The target is shikimate kinase from Flaviflexus: MIILVGPPGTGVRELVTILESRGRTTVDSDRLAEEREGMPLSDLAISGGPTRYAEAERDAALAALDSGADIVVLGSGALGNAEGDDQGAAVRSRIDHAIAAGATKVFLTAAPKQLLDRSGLNVPRSVAIGSPRSMYLTQLKSRSPLYEADAAVVDTTDGDWEALADQIETL

The starting design is a 66-residue minibinder: SKELEEAYRHLEYIYFAVVMSGTEQAKRTIERTLERLSKEPAMRRLLRESKAARDVWKEIEEEIAR

The two are predicted to dock like this:
Amino acid sequence: MIILVGPPGTGVRELVTILESRGRTTVDSDRLAEEREGMPLSDLAISGGPTRYAEAERDAALAALDSGADIVVLGSGALGNAEGDDQGAAVRSRIDHAIAAGATKVFLTAAPKQLLDRSGLNVPRSVAIGSPRSMYLTQLKSRSPLYEADAAVVDTTDGDWEALADQIETL
Amino acid sequence: SKELEEAYRHLEYIYFAVVMSGTEQAKRTIERTLERLSKEPAMRRLLRESKAARDVWKEIEEEIAR
């Protein structure tokens, strides 16, 4: 089992599409969360708020890790928001057990400018309260130690998805 | 207050959602959610006491008006 973690904007969908075309079974915990909740994650985030979103994200991440798929993609907040975060503790423990059983944790990352560009956050906006870009980067900083822990790091900046899939399959 | 912190984080989630995906479906969900939140005691208190929260609320309304 290969467990993919990381922030939004790494191009994980492009990478997973290649791996699926090579015959890998995949599960995306965000899609599983949508199936379990009966709504898009954007609607869940809007209507449910942060606590309900975190619970749905956790439960779907645990189900994805138990799915038996070759490739498991976890939601960007599934490991928590900072070191020692209680909300991510169950998922982090389940990942530790998976690694002990032979799974590989992979932290997908990219240059911050590329992450912002792929996320649509590098567009100028007039805001009175601080930029969405700044909020994204603050969250990335606090979550990064959780992503890096016991992980192989794969940089997606250049977007060579076939070469990145080759790299993932040789771990 | 944890209720006020949660209410503020909820506004941040809505703001991120409209910026990341300004679909018509998301805008309608935001409108319904803001109407509901405007009646909740914790959100009413937050908006009364925090300029930052009032500014986020205004930015959300401006984004959905685009």
């Amino acid at each position: 089992m290969i467990i993919l973690v990381g922030p939004p904007g790494t191009g994980v969908r492009e990478l997973v599409t290649i791996l699926e075309s090579r015959g890998r079974t995949t599960v995306d915990s965000d899609r599983l969360a949508e199936e379990r909740e009966g709504m898009p994650l954007s609607d869940l985030a809007i209507s449910g708020g942060p606590t309900r979103y975190a619970e749905a994200e956790r439960d779907a991440a645990l189900a994805a890790l138990d799915s038996g798929a070759d490739i498991v993609v976890l939601g960007s907040g599934a490991l928590g928001n900072a070191e020692g975060d209680d909300q991510g503790a169950a998922v982090r423990s389940r990942i530790d057990h998976a690694i002990a059983a032979g799974a590989t944790k992979v932290f997908l990352t990219a240059a911050p400018k590329q992450l912002l560009d792929r996320s649509g956050l590098n567009v100028p906006r007039s805001v009175a309260i601080g930029s969405p870009r700044s909020m994204y980067l603050t969250q990335l900083k606090s979550r990064s130690p959780l992503y890096e822990a016991d992980a192989a790091v794969v940089d997606t900046t250049d977007g060579d998805w076939e070469a990145l899939a080759d790299q993932i399959e040789t771990l | 207050s944890k209720e006020l912190e949660e209410a503020y984080r909820h506004l941040e989630y809505i703001y991120f959602a409209v910026v990341m995906s300004g679909t018509e479906q998301a805008k309608r969900t935001i409108e319904r959610t803001l109407e509901r939140l405007s009646k909740e005691p914790a959100m009413r208190r937050l908006l009364r006491e925090s300029k930052a929260a009032r500014d986020v609320w205004k930015e959300i309304e401006e984004e959905i008006a685009r």

The site includes two target patches, one around D43, I46, P50 and T51, the other running from S119 through a loop to P132, M135 and Y136. Binder helix 1 spans both, helix 2 meets the first, and helix 4 meets the second. All structures and binding outcomes here are computed predictions, not measurements. Each variant makes one swap in the current lead, the best binder so far.

## Variant 1: V19L

Problem: V19, on binder helix 1, rests against target P132. How does binding shift, if at all, with V19L?

Solution: Predicted binding hardly shifts, so valine stays. Leucine only grazes target R125 and P132, and binder T29 loses contact with target D43.

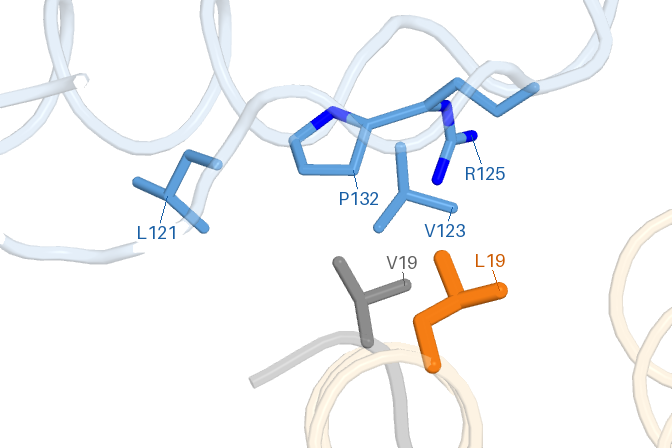
V19L, with the old side chain gray, the new one orange, and target L121, V123, R125 and P132 blue. The close-ups each come from a single predicted structure, whose polar contacts are dashed; the text follows the consensus of the predictions, so the two can differ.

## Variant 2: Q25E

Problem: Q25, on helix 2, just reaches target D43. Does Q25E tighten or loosen the modelled complex?

Solution: Neither, and glutamine stays. Glutamate puts a negative charge near the acidic D43, and binder T29 loses its hydrogen bond there, yet no clear penalty appears.

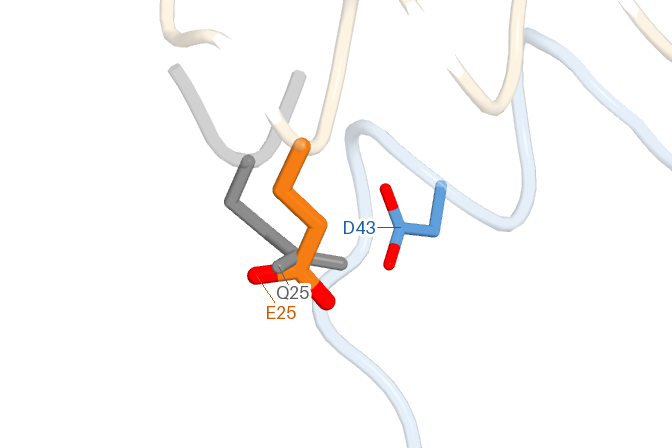
Q25E beside target D43.

## Variant 3: Y15F

Problem: Y15, on helix 1, lies against target V127, P132 and M135. How does Y15F affect the bound state?

Solution: The modelled bound state is about as stable, and tyrosine stays. Without its hydroxyl, the ring meets target I129 instead, perhaps trading one nonpolar surface for another.

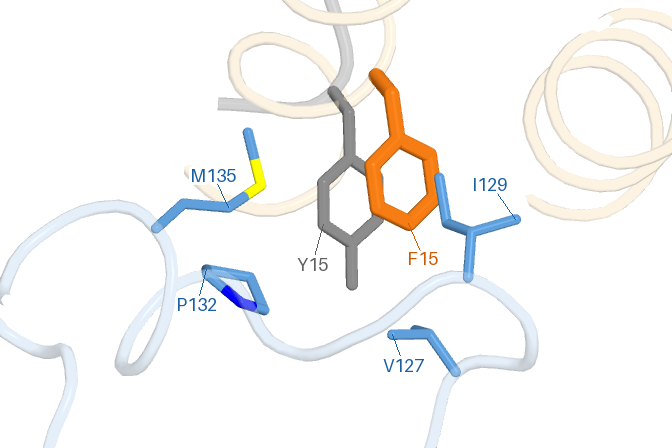
Y15F with target V127, I129, P132 and M135.

## Variant 4: I30A

Problem: I30, on helix 2, presses against target I46. Does binding shift with I30A?

Solution: Predicted binding shifts upward, making this the current lead. Alanine only brushes I46, while binder F16 gains contact with target Y136 and binder E59 with target A128. Less bulk may let the whole binder settle more comfortably.

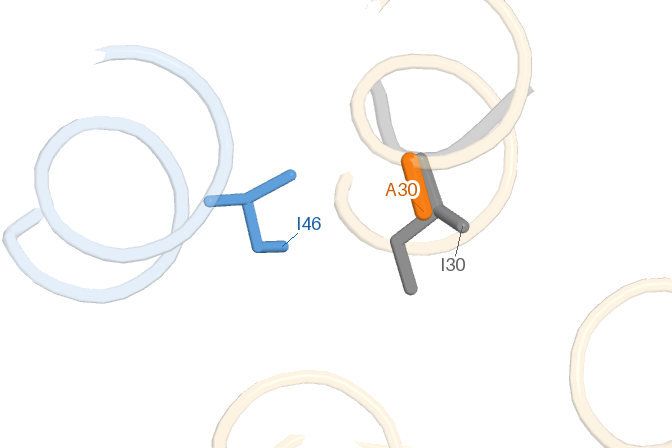
I30A beside target I46.

## Variant 5: E6G

Problem: E6, on helix 1, hydrogen-bonds to target T51. Does E6G tighten or loosen the complex?

Solution: Neither, in the model, so the swap is dropped. Glycine has no lasting target contact, but binder E59 gains a hydrogen bond to target S126, which may compensate.

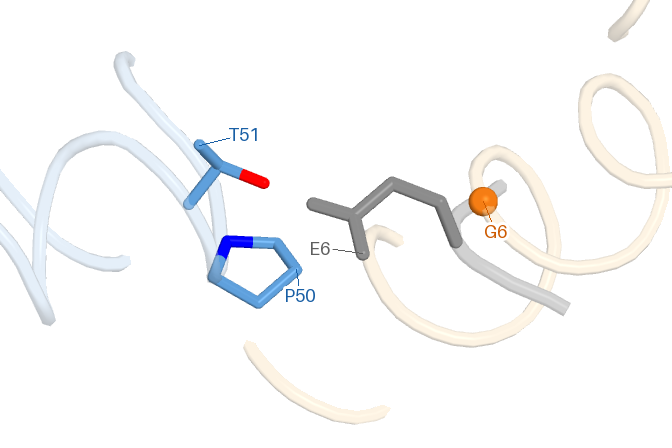
E6G with target P50 and T51.

## Variant 6: E59I

Problem: E59, on helix 4, touches target A128. What does E59I do to the bound state?

Solution: Its predicted stability is essentially unaltered, and glutamate stays. Isoleucine also touches A128, suggesting that this contact needs no charge.

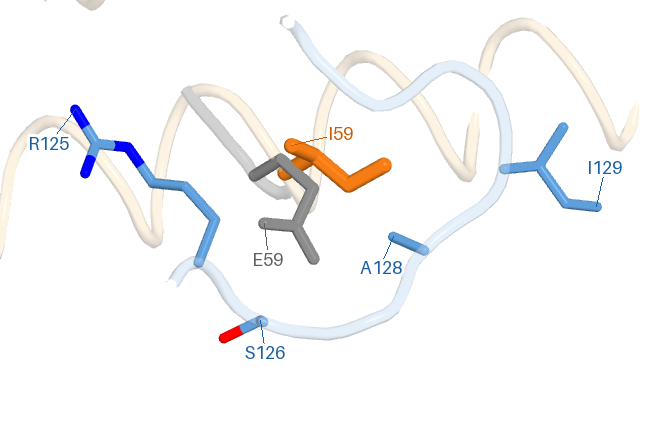
E59I with target R125, S126, A128 and I129.

## Variant 7: E6D

Problem: Binder E6 reaches target T51 with a hydrogen bond. How does binding respond when E6D shortens the side chain?

Solution: Predicted binding holds level, and E6 stays. Aspartate keeps the charge but loses steady contact. As with glycine, the hydrogen bond appears dispensable.

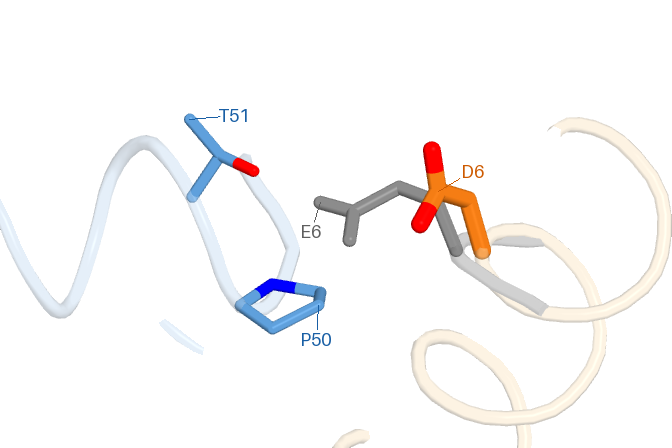
E6D with target P50 and T51.

## Variant 8: E12D

Problem: E12, on helix 1, leans on target M135. Is the complex tighter or looser with E12D?

Solution: Neither, by prediction, so the current lead stands. The shorter aspartate still reaches M135, although binder Y15 no longer does.

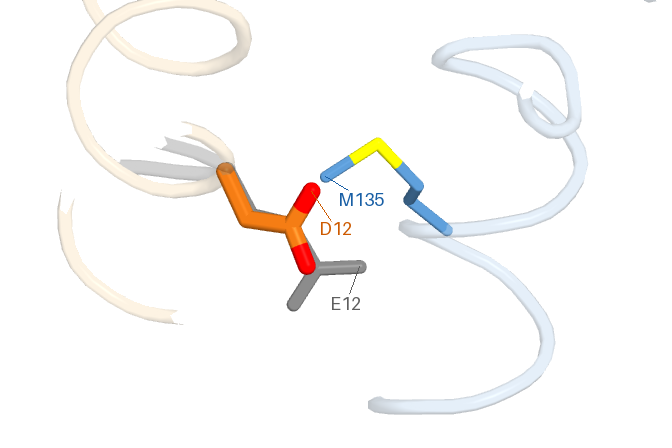
E12D beside target M135.

## Variant 9: A52M

Problem: A52, on helix 4, skims target I129. How would you characterise the impact of A52M?

Solution: The computed bound state is about as stable, and alanine stays. Methionine makes fuller contact with I129, but added nonpolar contact does not always improve a design.

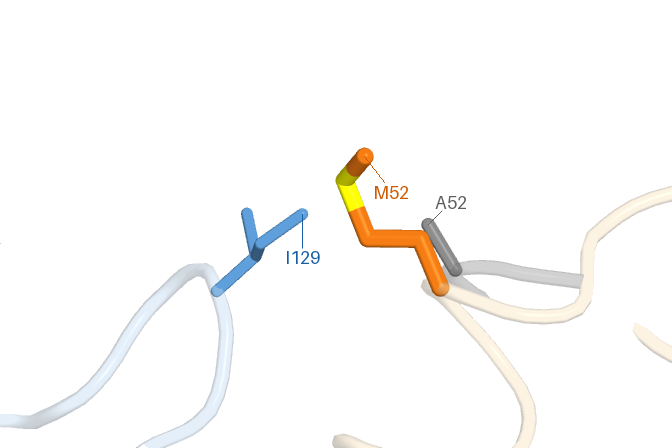
A52M beside target I129.

## Variant 10: M20I

Problem: M20, on helix 1, contacts target S119 and L121. Which way, if any, does M20I move binding?

Solution: Predicted binding barely moves, and methionine stays. The branched isoleucine keeps only L121, which may be the contact better suited to a nonpolar side chain.

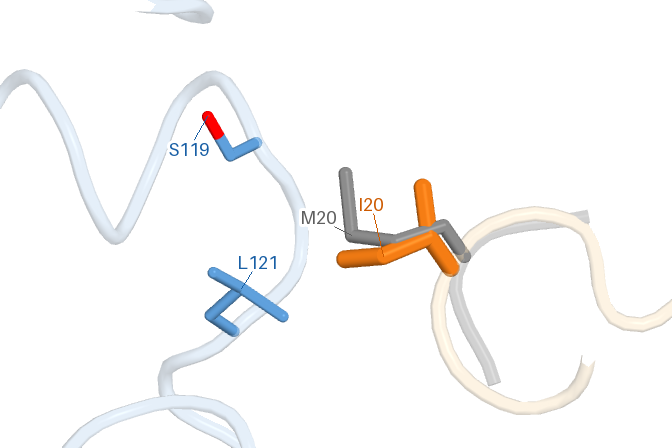
M20I with target S119 and L121.

## Variant 11: S21T

Problem: S21, on helix 1, lightly touches target S42. Does S21T tighten or loosen the modelled complex?

Solution: Neither, so serine stays. Threonine, with its extra methyl group, rests against S42 without clear benefit.

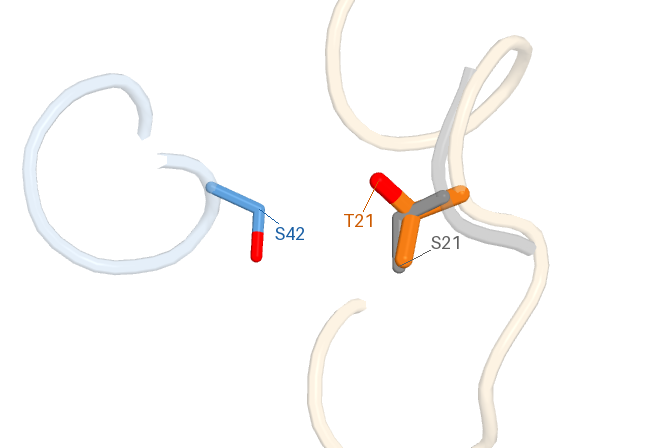
S21T beside target S42.

## Variant 12: T33S

Problem: T33, on helix 2, sits against target I46. How does the bound state fare with T33S?

Solution: Its modelled stability is much the same, and threonine stays. Serine only grazes target I46 and S47, so the lost methyl group seems to contribute little.

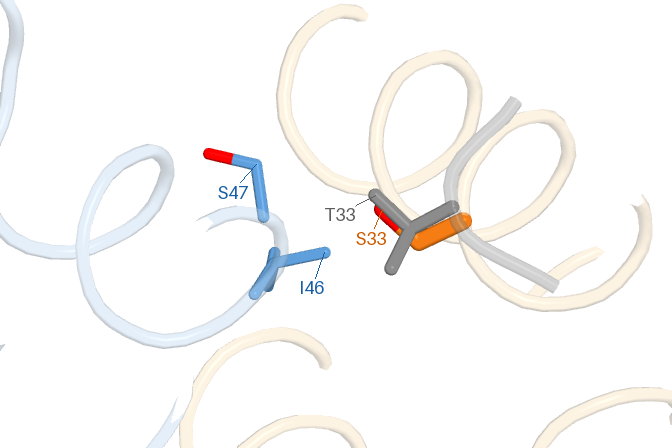
T33S with target I46 and S47.

## Variant 13: Q25Y

Problem: In the current lead, Q25 lies against target D43 and hydrogen-bonds to it. How does binding shift, if at all, with Q25Y?

Solution: Predicted binding shifts downward, and the swap is dropped. Tyrosine touches D43 without the hydrogen bond. A bulky ring may suit this polar spot poorly, whereas glutamate, close to glutamine in size, is tolerated in the starting design.

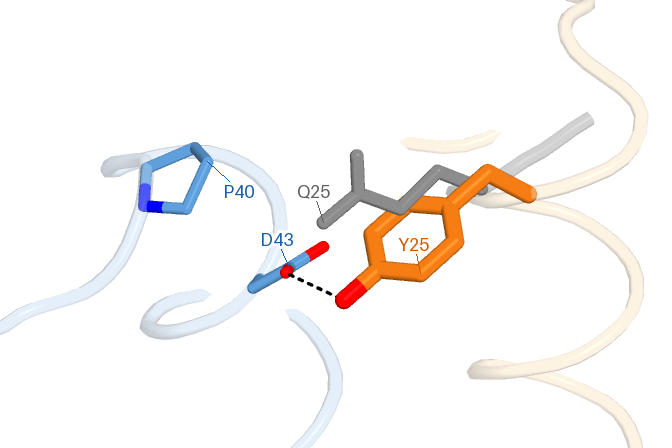
Q25Y with target P40 and D43.

## Variant 14: A26S

Problem: A26, on helix 2, brushes target D43 and I46. Does A26S tighten or loosen the complex?

Solution: Neither, in the model, and alanine stays. Serine makes similarly light contact with both and with target S42, and is probably small enough to fit the same space.

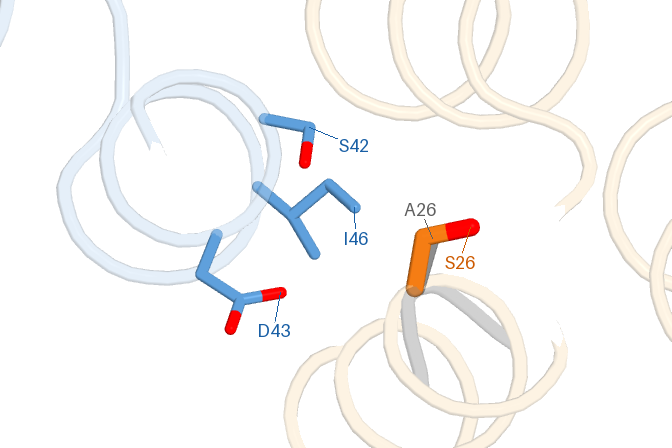
A26S with target S42, D43 and I46.

## Variant 15: A30M

Problem: Binder A30 makes only glancing contact with target I46. What is the impact of A30M on the bound state?

Solution: The modelled bound state is strongly destabilised, so alanine stays. Methionine restores close contact with I46. Both it and isoleucine do worse than alanine, suggesting that bulk here hinders the seating of helix 2.

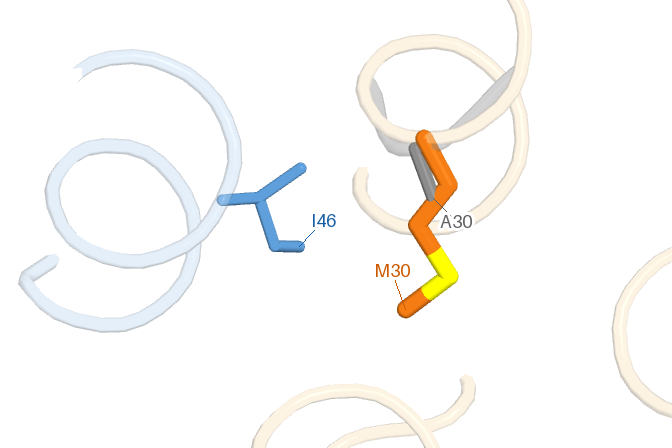
A30M beside target I46.

## Variant 16: H10V

Problem: H10, on helix 1, hydrogen-bonds to the backbone of target I46 and lies against target G49 and P50. Does H10V shift binding?

Solution: Predicted binding shifts downward, and histidine stays. Valine makes no steady target contact, and binder E6, R9 and Y13 lose contacts with target T51, P50 and Y53, respectively. Histidine's reach and polar ring probably anchor this stretch of helix.

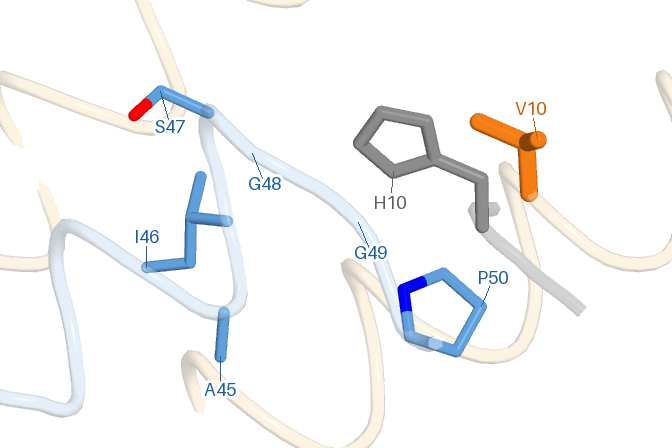
H10V with target A45, I46, S47, G48, G49 and P50.

## Variant 17: F16M

Problem: F16, on helix 1, rests on target M135 and Y136. Does F16M tighten or loosen the modelled complex?

Solution: It tightens the modelled complex, and this variant becomes the current lead. Methionine keeps both contacts and adds target P132. Its flexible chain may follow this nonpolar surface better than a rigid ring.

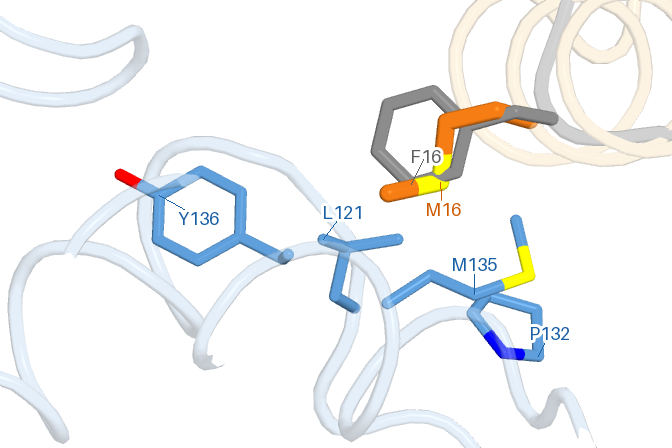
F16M with target L121, P132, M135 and Y136.

## Variant 18: Y15W

Problem: Binder Y15 now contacts target P132 and M135. How does Y15W affect the bound state?

Solution: Its predicted stability is essentially unaltered, and tyrosine stays. Tryptophan keeps both contacts and extends to target G130 and S131, small loop residues that may offer a large ring little to grip.

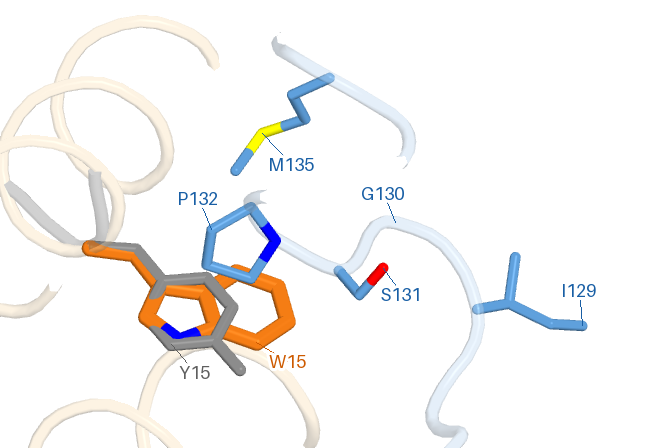
Y15W with target I129, G130, S131, P132 and M135.

## What the target wants

The best design carries I30A+F16M and is predicted to bind far better than the start: SKELEEAYRHLEYIYMAVVMSGTEQAKRTAERTLERLSKEPAMRRLLRESKAARDVWKEIEEEIAR

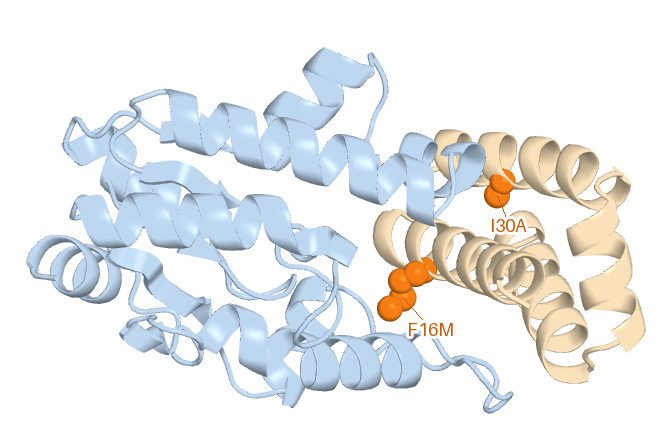
The final complex, with the target pale blue, the binder pale orange, and the side chains changed by I30A+F16M as orange spheres.

The predictions favor a binder that surrounds target I46 without crowding it. Binder I14, A17, T29 and T33 lie against that residue, H10 hydrogen-bonds to its backbone, and position 30 does best as a small alanine. Nearby, the polar binder residues Q25 and T29 hydrogen-bond to target D43.

At target P132, M135 and Y136, the predictions favor a flexible, nonpolar methionine at binder position 16, beside any of the aromatic rings tried at 15. Binder positions 6, 12, 19, 20, 21, 26, 33, 52 and 59 tolerate the swaps tried without clear gain. The changes to avoid are bulk at 30, tyrosine at 25, and a short nonpolar residue such as valine at 10.